The target was the bacterial small ribosomal subunit protein uS8: MTDPISDMLTQIRNGLSAKKGELSLRHSILKENLARVLEHEGWIKKVEVTGEGIEKSLRLELSYTPTGIPSITGIKRVSKPGQRIYARVTEIPRMRLGVGATIISTSRGIMTDKQARREKIGGEVICQIW

The starting binder was a nanobody: EVQLVESGGGLVQAGGSLRLSCAASGFTSGIFMTDWYRQAPGKQRVVVASITNAGRTGYSNSVKGRFTISRDNAKNTVYLQMNSLKPEDTAVYYCAALYGGLNPEDPTEYWGQGTQVTVSS

Both chains are numbered sequentially, without an antibody numbering scheme. All structures were computed, and every outcome reflects a predicted interface rather than a measurement.

The site on uS8 comprised strand residues T73 to R77 and W130, loops bearing P70, S71, R96, L97 and V99, and nearby residues such as R13 and W43. At the start, the binder's D35 and E109 formed salt bridges with target R96, while its M33 lay against target V99 and W130.

The first candidate changed F to P at position 32 in CDR1, where the phenylalanine had rested on target T73. The modelled interface improved, and the edit was kept. Proline made no lasting contact itself, but binder G101 gained a backbone hydrogen bond with target I75, and binder P107 met target W130. The benefit was probably indirect, through the seating of CDR3.

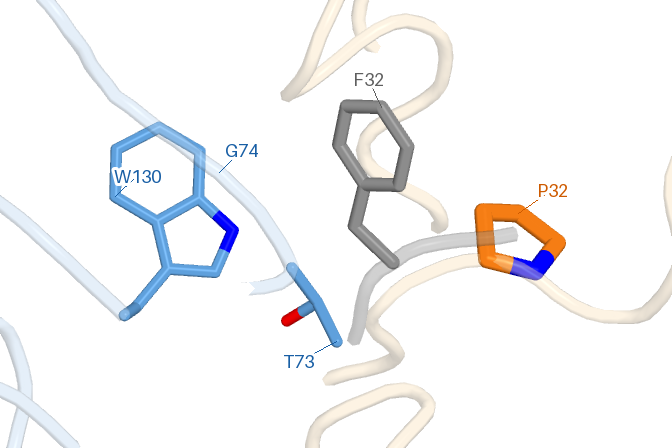
F to P at position 32 near target T73, G74 and W130, with the old side chain gray, the new one orange and target residues blue. In every panel, a dashed line is a polar contact in that particular model; the description keeps to bonds found in a majority of the models.

Next came L to F at position 98 in CDR3, replacing a leucine that lay against target W130. This candidate fell far behind in the prediction. It could not be placed reliably on the target; possibly the rigid ring did not fit where leucine had.

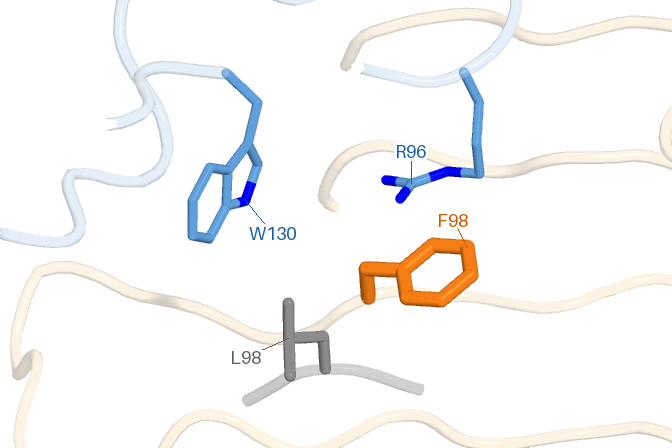
L to F at position 98, with target R96 and W130.

Further along CDR3, P to D at position 104 replaced a proline that only grazed target R13. The prediction was essentially unchanged, and proline stayed. Aspartate formed a salt bridge with R13, but the cost of taking both charges out of water may have offset the attraction.

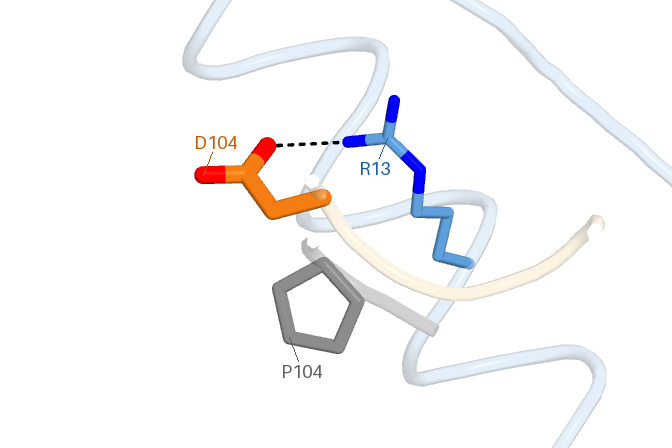
P to D at position 104, with target R13.

In CDR2, A to M at position 54 enlarged a residue that lightly touched target T65, I69, P70, S71 and T73. The candidate underperformed in silico. Methionine settled against S71, but the binder shifted and its G101 lost the bond to target I75, suggesting that the bulk was hard to accommodate.

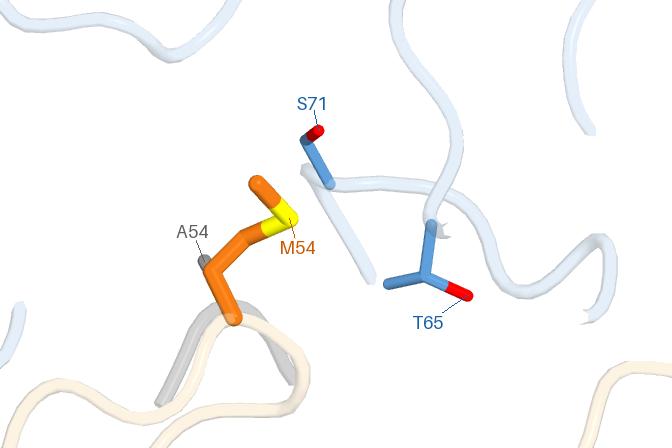
A to M at position 54, with target T65 and S71 and the old binder overlaid on the new pose.

The edit L to M at position 102 altered a CDR3 residue nestled against target R13, L16, T73 and G74. The modelled interface deteriorated sharply. No dependable pose emerged to explain why, though the position may prefer a branched side chain to a flexible, linear one.

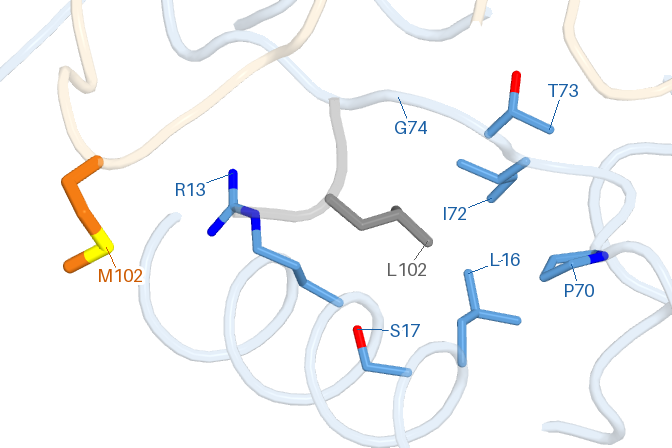
L to M at position 102, overlaid on the earlier pose near target R13, L16, T73 and G74.

Another candidate carried A to S at position 54, where alanine skirted the target's loop around S71. It came out behind in the prediction. Serine only brushed S71, and, as with methionine, binder N53 gained contacts with target I69 and P70 while the G101 bond to target I75 disappeared. Even a small enlargement here apparently disturbed the fit.

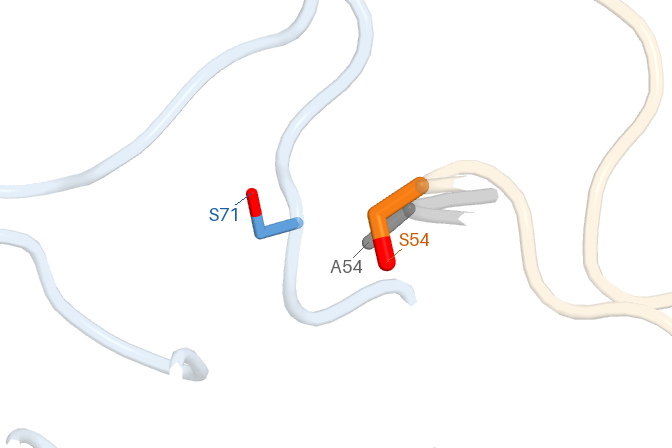
A to S at position 54, with target S71 and the old binder overlaid on the new pose.

The edit S to Q at position 50 lengthened a CDR2 residue that sat against target V99. This candidate underperformed by a wide margin in silico. Glutamine reached target R96 and L97 as well, but binder G101 again lost its bond to target I75. Extra local contact may have come at the expense of fit elsewhere.

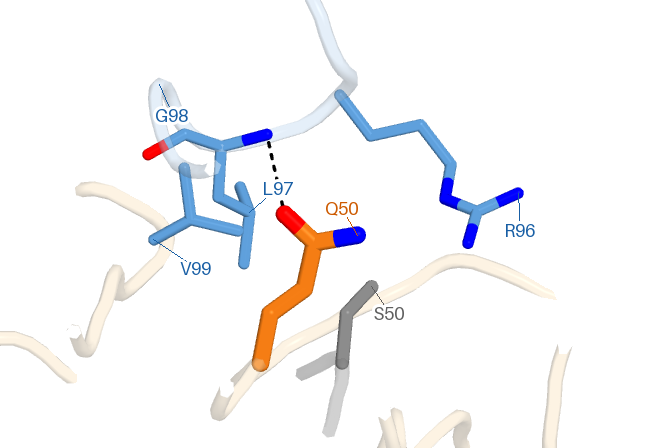
S to Q at position 50, with target R96, L97 and V99.

With L to D at position 98, a charge replaced the leucine resting on target W130. The modelled interface deteriorated greatly. Aspartate formed a salt bridge with target R96, but neither it nor binder P107 packed against W130. Together with the phenylalanine result, this suggested a need for a nonpolar side chain of leucine's shape.

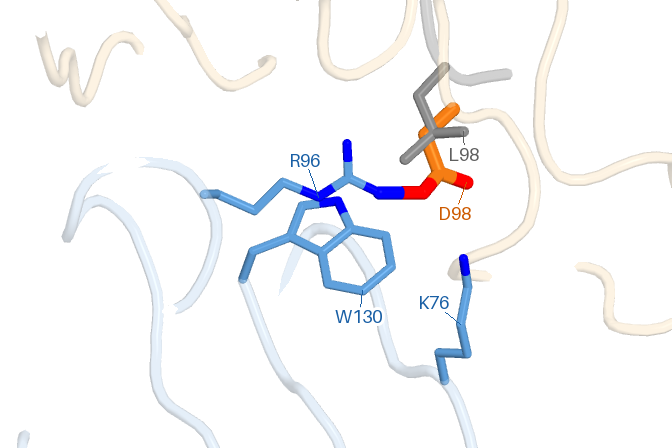
L to D at position 98, with target K76, R96 and W130.

One candidate combined L to I at position 102 with N to A at position 103. The leucine had contacted target R13, L16, T73 and G74, while the asparagine just reached R13. The pair came out behind in the prediction. Isoleucine met target T10 and R13 and bonded through its backbone to I75, and alanine met target S6 and R77. These contacts did not explain the decline, and neither edit could be blamed alone.

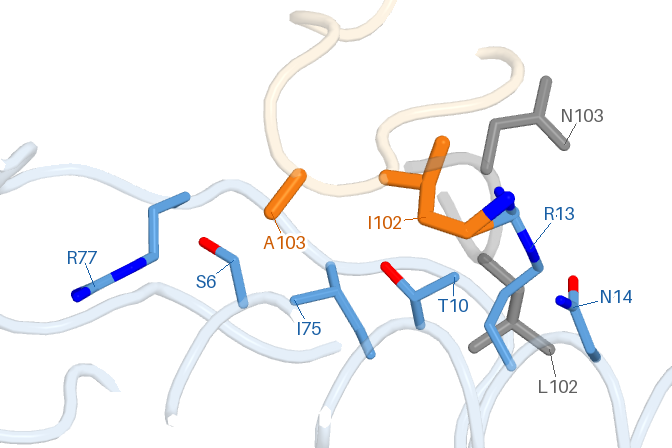
L to I at position 102 and N to A at position 103, with target S6, T10, R13, I75 and R77 and the old binder overlaid on the new pose.

The best design so far still carried only the proline edit when N to S at position 53 shortened a CDR2 residue lying on target T73. The candidate outperformed it in silico and replaced it. Serine hydrogen-bonded to the backbone of target P70 and S71, and in a shifted pose binder R56 bonded to the backbone of target E41. These gains plausibly outweighed the loss of binder G101's bond to target I75, which was evidently dispensable.

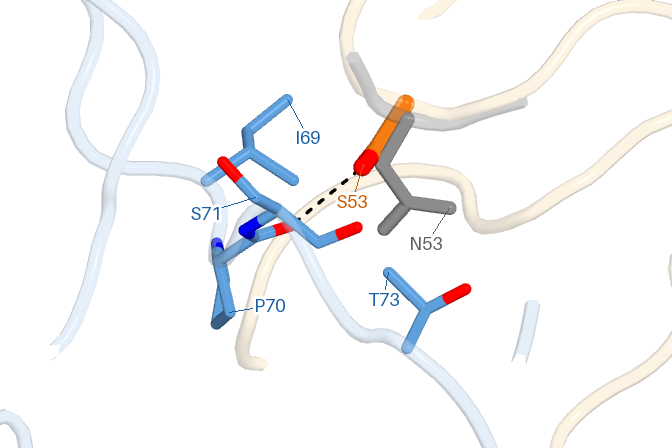
N to S at position 53, with target P70, S71 and T73 and the old binder overlaid on the new pose.

On that background, M to E at position 33 put a charge in CDR1 where methionine had lain against target R96 and W130. The modelled interface deteriorated. Glutamate still touched W130 and hydrogen-bonded to target T73, but the pose moved and binder S53 lost its bond to target P70. A nonpolar chain probably suited this spot better.

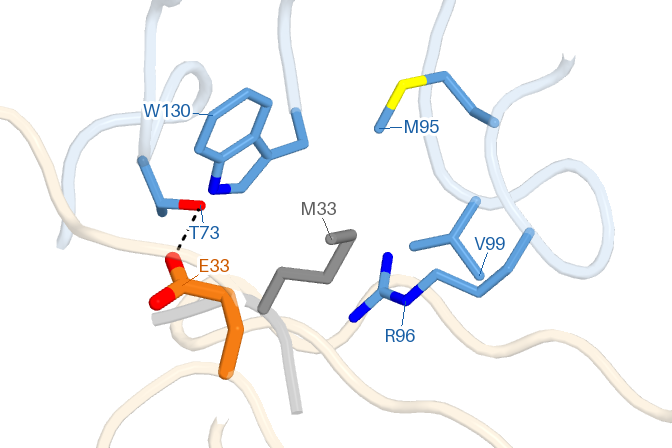
M to E at position 33, with target T73, R96 and W130.

The next candidate joined S to Q at position 50 with S to V at position 53. The former serine had touched target V99, and the latter had bonded to target P70 and S71. The candidate fell far behind in the prediction and had no reliable pose. Valine lacks serine's hydroxyl, but glutamine had already been costly alone, so valine's share was uncertain.

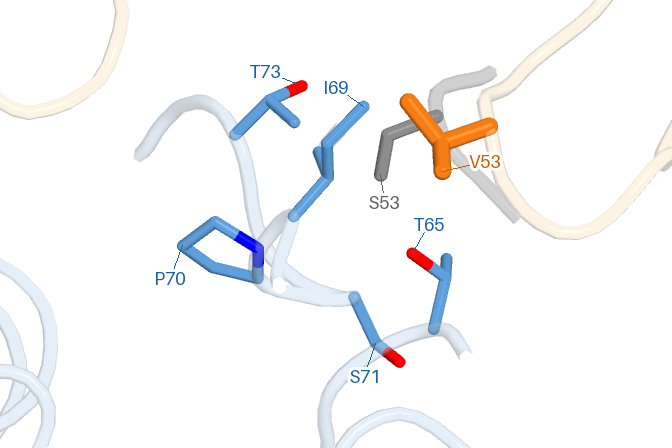
S to V at position 53, with target P70, S71 and T73.

The edits G to N at position 30 in CDR1 and Y to R at position 99 in CDR3 also came together. Glycine had grazed target I69, and tyrosine target T73 and W130. The pair underperformed in silico. Asparagine stayed at the margin and arginine found no stable partner, while the binder shifted, its S50 and T52 leaving target V99. Either edit could have caused the movement.

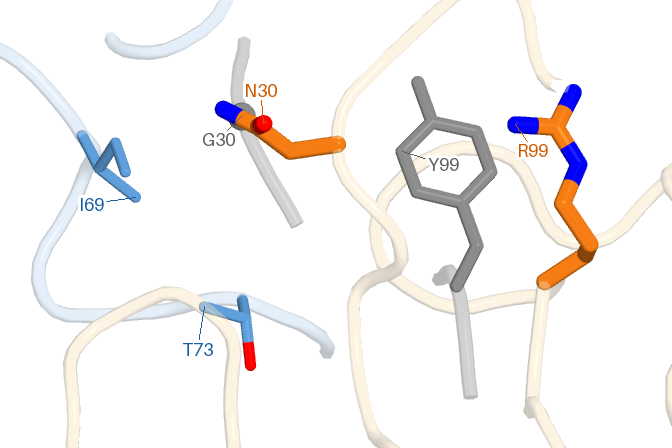
G to N at position 30 and Y to R at position 99, with target I69 and T73.

In CDR2, T to M at position 52 replaced a threonine resting against target V99. The candidate came out behind in the prediction. Methionine additionally reached target W43 and W130, but binder S53 lost its bond to target S71 and binder R56 left W43. The longer chain may have displaced its neighbors.

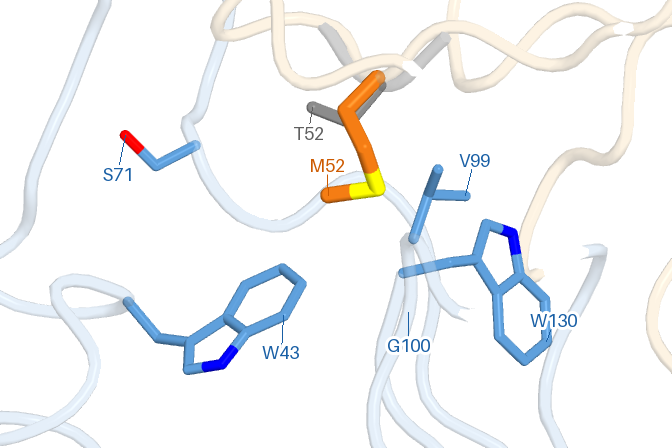
T to M at position 52, with target W43, S71, V99 and W130.

Another candidate paired S to T at position 29 in CDR1 with L to I at position 102. Serine lay against target P70, and leucine by now only brushed target R13. The modelled interface improved, and both edits were kept. Threonine retained the P70 contact, while isoleucine fitted against target L9, T10 and I75 and formed a backbone hydrogen bond with I75. The contacts pointed to isoleucine, but it was never tested alone, and its earlier pairing, on a different background, had fallen behind.

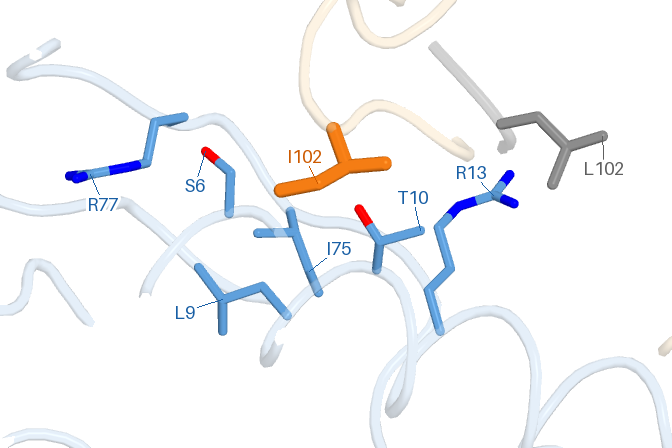
L to I at position 102, with target L9, T10, R13 and I75 and the old binder overlaid on the new pose.

That candidate, carrying T29, P32, S53 and I102, was the best overall, with a confidently predicted interface far ahead of the start: EVQLVESGGGLVQAGGSLRLSCAASGFTTGIPMTDWYRQAPGKQRVVVASITSAGRTGYSNSVKGRFTISRDNAKNTVYLQMNSLKPEDTAVYYCAALYGGINPEDPTEYWGQGTQVTVSS

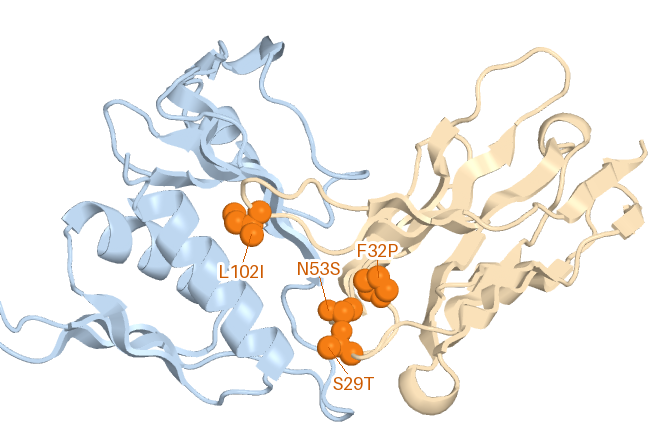
The final complex, with the target pale blue, the binder pale orange and side chains that differ from the start as orange spheres.

Against uS8, the predictions favored nonpolar binder residues M33, L98 and P107 around target W130, and acidic D35 and E109 beside target R96. In CDR2 they favored small side chains: S50 and T52 against target V99, a serine at 53 to bond with the backbone of target P70 and S71, and alanine at 54. In CDR3, the best design paired the backbone of G100 and I102 with the target strand at T73 and I75, and set branched, nonpolar I102 against the neighboring helix. The predictions argued against larger residues at binder positions 50, 52 and 54, negative charge at 33 or 98, phenylalanine at 98 and methionine at 102, even where such edits added a contact or a salt bridge.